# A nanobody on the strands of a DUF3127 protein

The surface this nanobody covers is made mostly of strands, with a few loop residues at the edges and aromatic side chains lying among charged ones. It belongs to a DUF3127 domain-containing protein from Bacteroidales. Nothing here is measured: the structures and the effects on binding all come from a computational model.

Target sequence: MEIKGRIIHVLPLQEGVSKAGNPWKKQEYVLETEEQYPRKVCFNLFGDKVDQYPAAIGDDVTVSFDLESREFNGRWYTDVRAWKIEKSAPAAQAVPDMPPMPNDIPPFPPAPAAPDLAPSSTDDLPF

Starting nanobody: QVQLQESGGGLVQAGGSLRLSCAASGTLSSNFMEGWYRQAPGKERELVAGIDFGGDTNYADSVKSRFTISRDNAKNTVYLQMNSLKPEDTAVYYCAAYDIFYDDYDYWGQGTQVTVSS

Numbering runs sequentially along each chain rather than following an antibody scheme. Every edit is in the nanobody, and each candidate is built on the running best and compared with it.

## The binding loops and their charged and aromatic partners

Would Asp99 to Ile with Tyr105 to Trp strengthen the grip on the target?

Prediction: No, the grip weakens. In the starting design, these CDR3 residues form a salt bridge with the target's Lys26 and rest against its Ser18, Trp24 and Phe46, respectively. The model cannot place the candidate reliably, so its contacts are unknown. Losing the charge pair and enlarging the ring are both plausible costs.

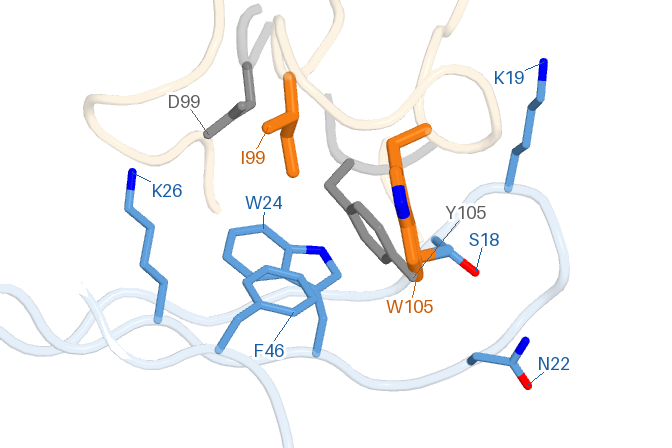
Asp99 to Ile and Tyr105 to Trp near the target's Trp24, Lys26 and Phe46, with old side chains gray, new ones orange and target residues blue. Dashes in these pictures mark polar contacts in a single prediction; the description keeps to bonds found in a majority of the models.

What happens to binding with Asn58 to Ile and Tyr98 to Phe?

Prediction: Binding increases, and this candidate becomes the running best. In CDR2, Ile58 gives up a hydrogen bond to the target's Asn73 but lies against both that residue and Phe72. Phe98 also settles against the target's Phe72, which the tyrosine only grazed. Covering this ring with nonpolar groups probably helps, though either edit could be responsible.

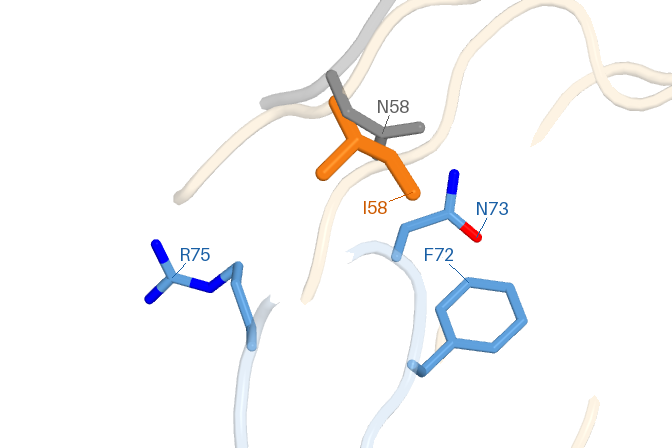
Asn58 to Ile beside the target's Phe72, Asn73 and Arg75.

Does Tyr102 to Asp with Asp106 to Ala make a stronger or weaker binder?

Prediction: Weaker. Tyr102 hydrogen-bonds to the target's Asn44 and Arg81 and leans on Phe46, whereas the short aspartate merely brushes its Arg70. Ala106 cannot keep the salt bridge to the target's Lys19, and the nanobody's Asp103 loses its own to Arg70.

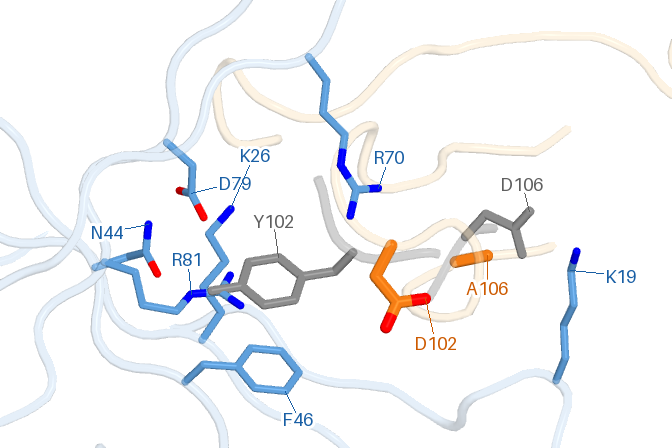
Tyr102 to Asp and Asp106 to Ala with the target's Lys19, Asn44, Phe46 and Arg81.

Is the candidate with Phe101 to Leu and Asp103 to Glu a stronger binder than the running best?

Prediction: No, weaker. Phe101 spreads across the target's Ser69, Arg70, Tyr77, Thr78 and Asp79, with a backbone hydrogen bond to Arg70. The smaller leucine keeps only Tyr77 and Asp79. Glu103 preserves the salt bridge to the target's Arg70, so lost packing is a plausible cause, but the edits are not separated.

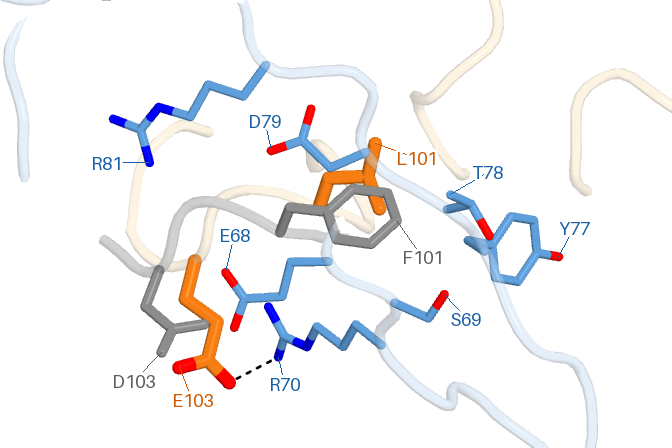
Phe101 to Leu and Asp103 to Glu near the target's Arg70, Tyr77 and Asp79.

## Around the target's Trp24 and Phe46

How do Phe98 to Glu and Tyr105 to Leu affect affinity?

Prediction: There is no discernible effect, and the running best stands. Glu98 leaves the target's Phe72, while Leu105 loses its Ser18 but keeps Trp24 and Phe46. The nanobody's Asp106 also loses its salt bridge, although Phe32 and Asp104 gain contacts. Neither edited position appears to require a ring.

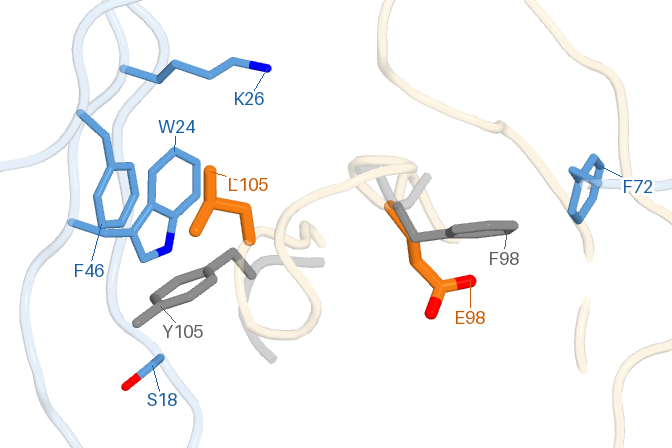
Phe98 to Glu and Tyr105 to Leu with the target's Trp24, Phe46 and Phe72.

Do Tyr105 to Val and Tyr107 to Met tighten or loosen the complex?

Prediction: Neither, so the edits are not kept. Even valine reaches the target's Trp24 and Phe46. Tyr107 touches the same tryptophan and hydrogen-bonds to the backbone of the target's Glu15, while Met107 makes no lasting contact. Those tyrosine contacts seem dispensable here.

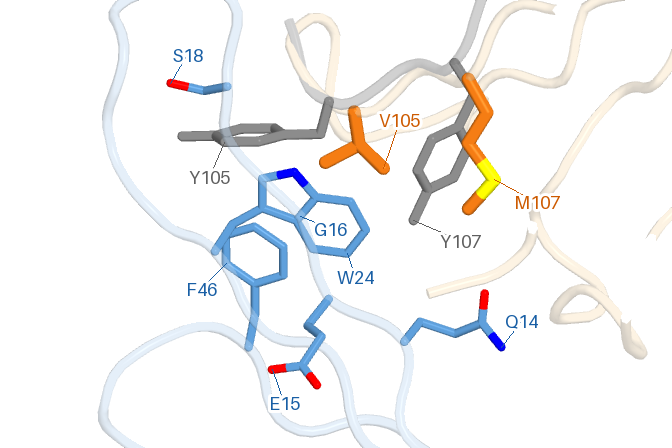
Tyr105 to Val and Tyr107 to Met near the target's Glu15, Trp24 and Phe46.

Would Asp56 to Asn with Tyr105 to Met strengthen the grip?

Prediction: Yes, and both edits carry forward. Asn56 trades a salt bridge with the target's Arg75 for simple packing. Met105 gives up the target's Ser18, keeps Trp24 and Phe46, and adds Lys26. A flexible, nonpolar chain may suit the space between these rings and the lysine, but the second edit and a shift in the nanobody's pose leave the credit uncertain.

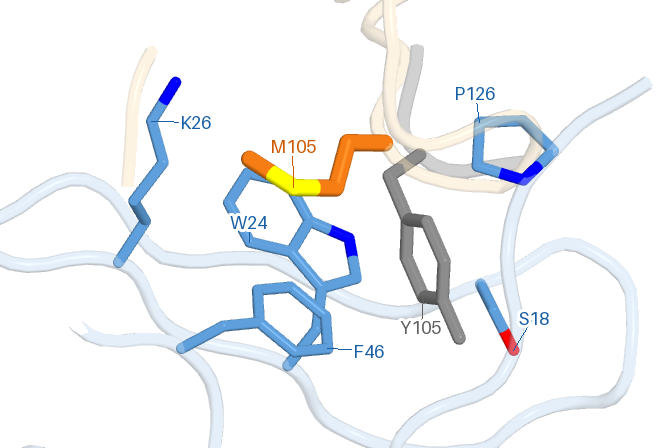
Tyr105 to Met among the target's Trp24, Lys26 and Phe46.

## Polar contacts in CDR1 and CDR2, and the middle of CDR3

What happens to binding with Ser29 to Asn and Asp52 to Asn?

Prediction: Binding decreases sharply. Ser29, in CDR1, hydrogen-bonds to the target's Lys26 and, through the backbone, to Gln14; asparagine keeps only a contact with the target's Glu28. Asn52 retains a hydrogen bond to the target's Tyr77 but loses the packing there and the salt bridge to Arg75. The pose shifts, and both sites may contribute to the drop.

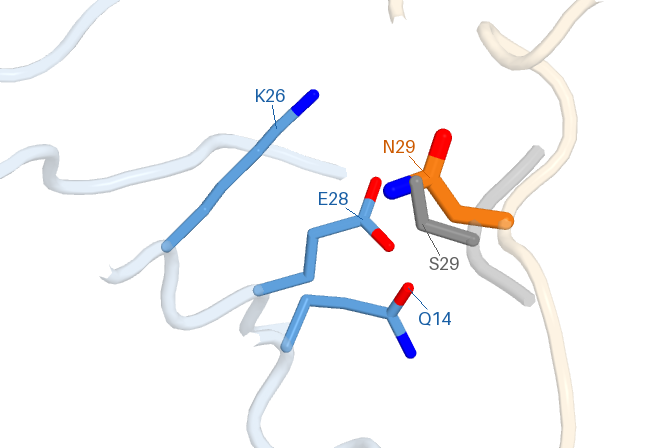
Ser29 to Asn beside the target's Gln14, Lys26 and Glu28.

Does Ile58 to Trp with Phe101 to Gln make a stronger or weaker binder?

Prediction: Weaker. In a shifted pose, Trp58 adds a hydrogen bond to the target's Asn73. Gln101 hydrogen-bonds to the backbone of the target's Tyr77 but no longer packs against Ser69, Tyr77 or Thr78. The new polar bonds may be poor compensation for the ring's broad coverage.

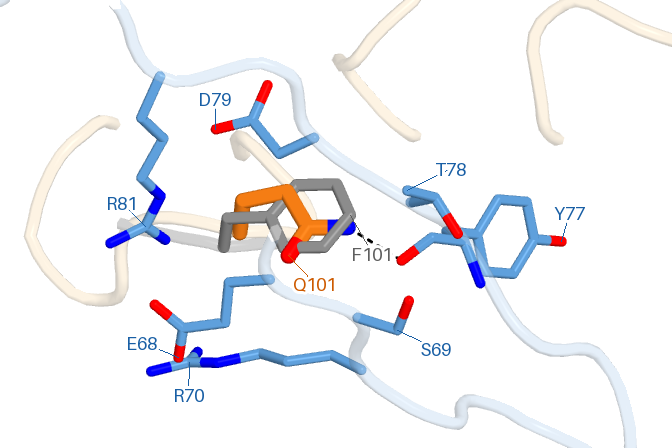
Phe101 to Gln near the target's Arg70, Tyr77, Asp79 and Arg81.

Is the candidate with Asp52 to Thr and Asp104 to Glu stronger than the running best?

Prediction: No, weaker. Thr52 abandons the target's Arg75 and Tyr77 for Phe72, and the pose moves. Glu104 extends beyond the aspartate's contact with the target's Ser18 to reach Trp24 and Phe46, with a backbone hydrogen bond to Trp24. Since that position gains contacts, the loss of Asp52 is the likelier cost.

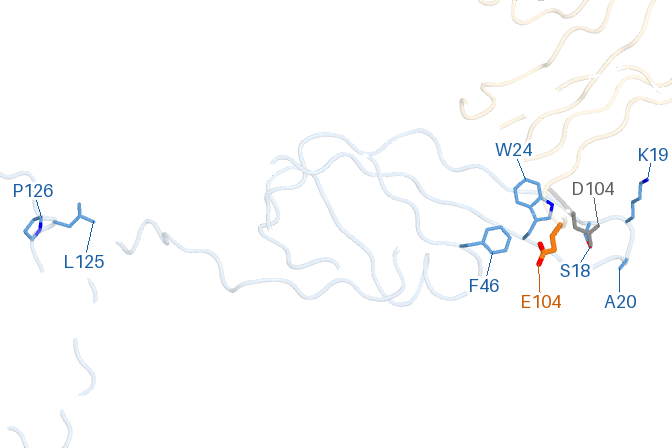
Asp104 to Glu with the target's Ser18, Trp24 and Phe46.

How do Ser29 to Asn and Asp103 to Ile affect affinity?

Prediction: Affinity decreases. The pose shifts, and Asn29 again loses the hydrogen bonds to the target's Gln14 and Lys26, suggesting that the smaller serine fits better. Ile103 forfeits the salt bridge with the target's Arg70 and finds no stable partner.

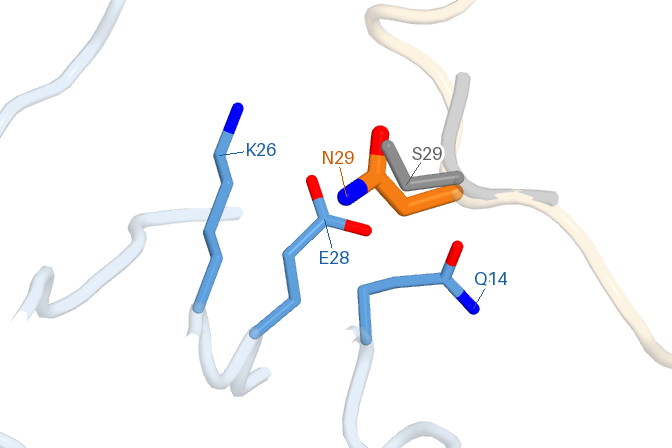
Ser29 to Asn near the target's Gln14, Lys26 and Glu28.

Do Asn56 to Arg and Tyr102 to Phe tighten or loosen the complex?

Prediction: Neither, and the running best stays. Arg56 still touches the target's Arg75, now bringing like charges together. Phe102 remains against the target's Arg81 but loses the hydrogen bond to it and the contact with Phe46. The pose shifts, and the contacts do not explain why these changes are tolerated.

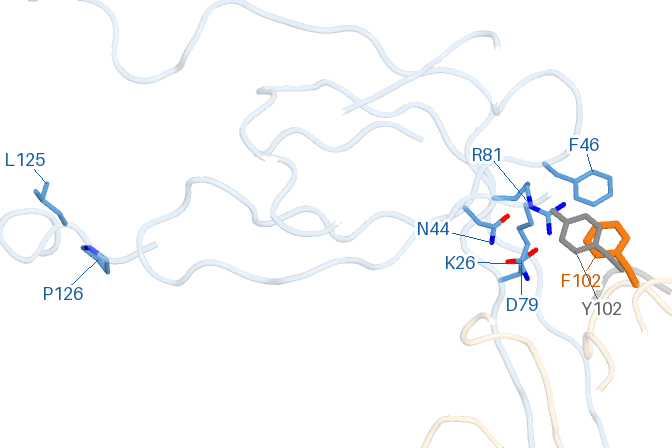
Tyr102 to Phe near the target's Asn44, Phe46 and Arg81.

Would Ile58 to Leu with Phe101 to Leu strengthen the grip?

Prediction: No, binding stays roughly where it was, and neither edit is kept. As the pose moves, Leu58 adds the target's Phe72 to the isoleucine's contact with Asn73. Leu101 loses the target's Ser69 and Arg70 but holds Tyr77, Thr78 and Asp79. Leucine can therefore serve at 101 in some settings, perhaps offset here by the gain at 58.

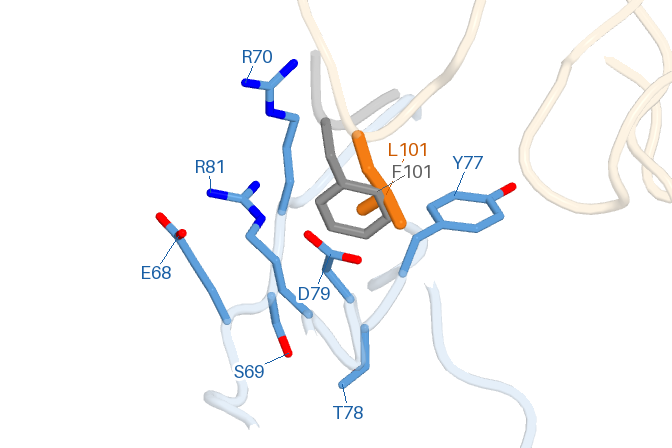
Phe101 to Leu against the target's Tyr77, Thr78 and Asp79.

## CDR3 and its neighboring loops

What happens to binding with Asn31 to Ser and Asp104 to Glu?

Prediction: Binding increases, giving a new running best. In a shifted pose, Ser31 hydrogen-bonds to the target's Lys26, where asparagine bonded to its Asp79. Glu104 again reaches the target's Trp24 and Phe46 and makes the backbone hydrogen bond to Trp24. Its extra length probably helps, and its return in a successful pair adds to the suspicion that Asp52 to Thr caused the earlier decline.

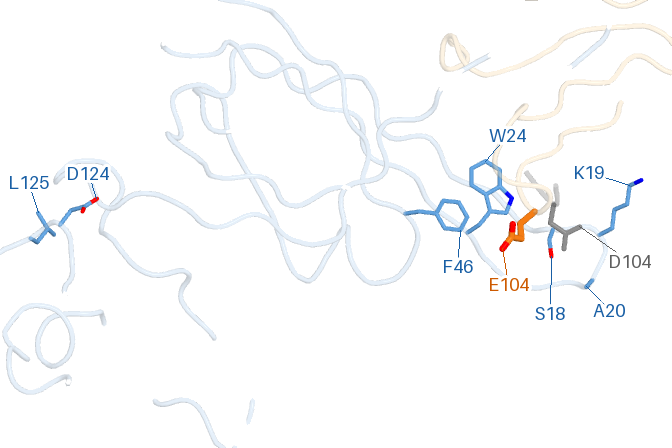
Asp104 to Glu beside the target's Ser18, Trp24 and Phe46.

Does Asp52 to Glu with Ile100 to Trp make a stronger or weaker binder?

Prediction: Much weaker. Glu52 keeps the charge yet leaves the target's Arg75 and Tyr77 for Phe72. Trp100 retains the backbone hydrogen bond to the target's Arg70 but packs there instead of against Tyr77. The pose shifts, and the nanobody's Asp103 loses its salt bridge. Both replacements may be too large to fit around the target's Tyr77.

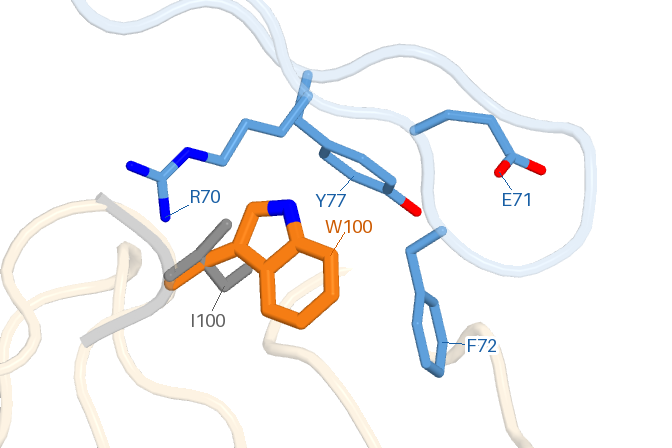
Ile100 to Trp near the target's Arg70, Phe72 and Tyr77.

Is the candidate with Tyr102 to Phe and Glu104 to Leu stronger than the running best?

Prediction: No, weaker. Phe102 keeps the target's Phe46 and Arg81 but loses Lys26 and, lacking a hydroxyl, the hydrogen bond to Asn44. Leu104 withdraws from the target's Trp24 and Phe46 to Ser18. Phe102 was tolerated earlier, which points toward the leucine, although the surroundings have since changed.

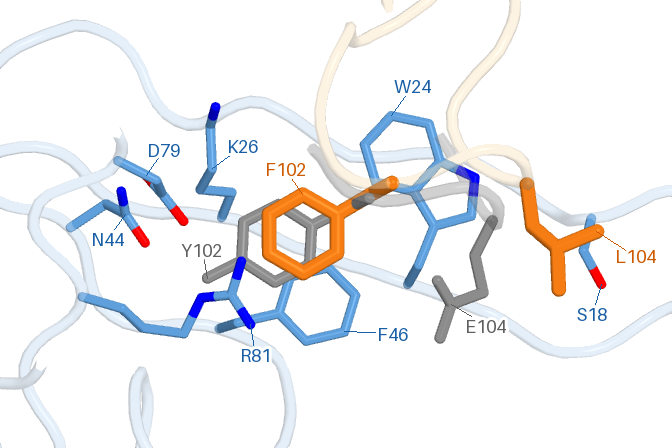
Tyr102 to Phe and Glu104 to Leu with the target's Trp24, Asn44, Phe46 and Arg81.

How do Phe98 to Leu and Asp106 to Glu affect affinity?

Prediction: Affinity increases, and both edits are kept. Leu98 no longer holds the target's Phe72, while Glu106 preserves the packing and salt bridge with its Lys19. The longer acid might meet the lysine more comfortably, but the contacts do not account for the gain.

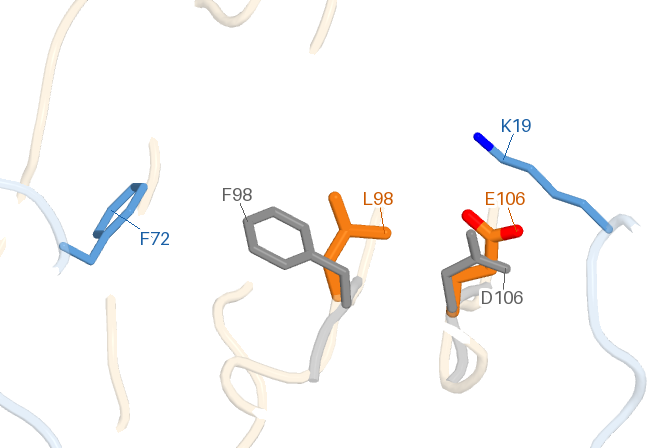
Phe98 to Leu and Asp106 to Glu with the target's Phe72 and Lys19.

## What this target wants from a binder

That candidate is the best overall, predicted to bind far better than the start and with a confidently modelled interface. It carries Ser31, Asn56, Ile58, Leu98, Glu104, Met105 and Glu106.

Final nanobody: QVQLQESGGGLVQAGGSLRLSCAASGTLSSSFMEGWYRQAPGKERELVAGIDFGGNTIYADSVKSRFTISRDNAKNTVYLQMNSLKPEDTAVYYCAALDIFYDEMEYWGQGTQVTVSS

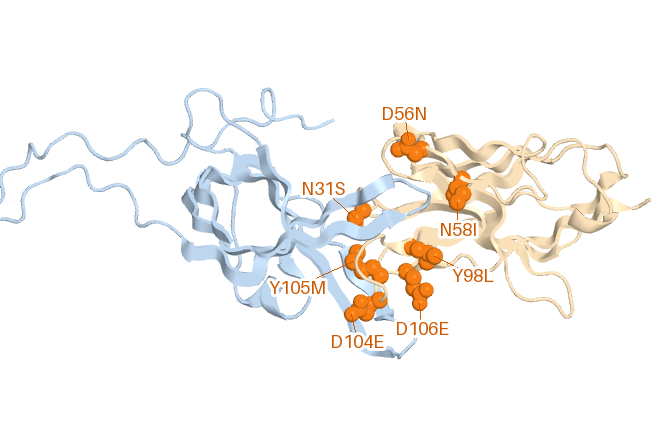
The final complex, with the target pale blue, the nanobody pale orange and side chains that differ from the start as orange spheres.

Because edits came in pairs, individual preferences are inferences. CDR3 carries most of the interface, and the predictions favor acids at 99, 103 and 106, facing the target's Lys26, Arg70 and Lys19. They favor Ile100 and Phe101 against the target's Tyr77, Tyr102 beside its Phe46 and Arg81, and Glu104 and Met105 on its Trp24 and Phe46. Smaller nonpolar residues are tolerated at 105, and 98 needs no ring.

In CDR1, the predictions favor small serines at 29 and 31 that hydrogen-bond to the target's Lys26. In CDR2, they favor isoleucine or leucine at 58 near the target's Phe72, while 56 needs no acid. Asp52 looks especially important: every candidate replacing it does worse, although the final model retains its contacts with the target's Tyr77 without the Arg75 salt bridge.

The predictions argue against asparagine at 29, polar replacements for the rings at 101 and 102, and nonpolar replacements for the CDR3 acids. Extra bulk is no shortcut either, since every candidate introducing tryptophan, at 58, 100 or 105, is predicted to bind more weakly.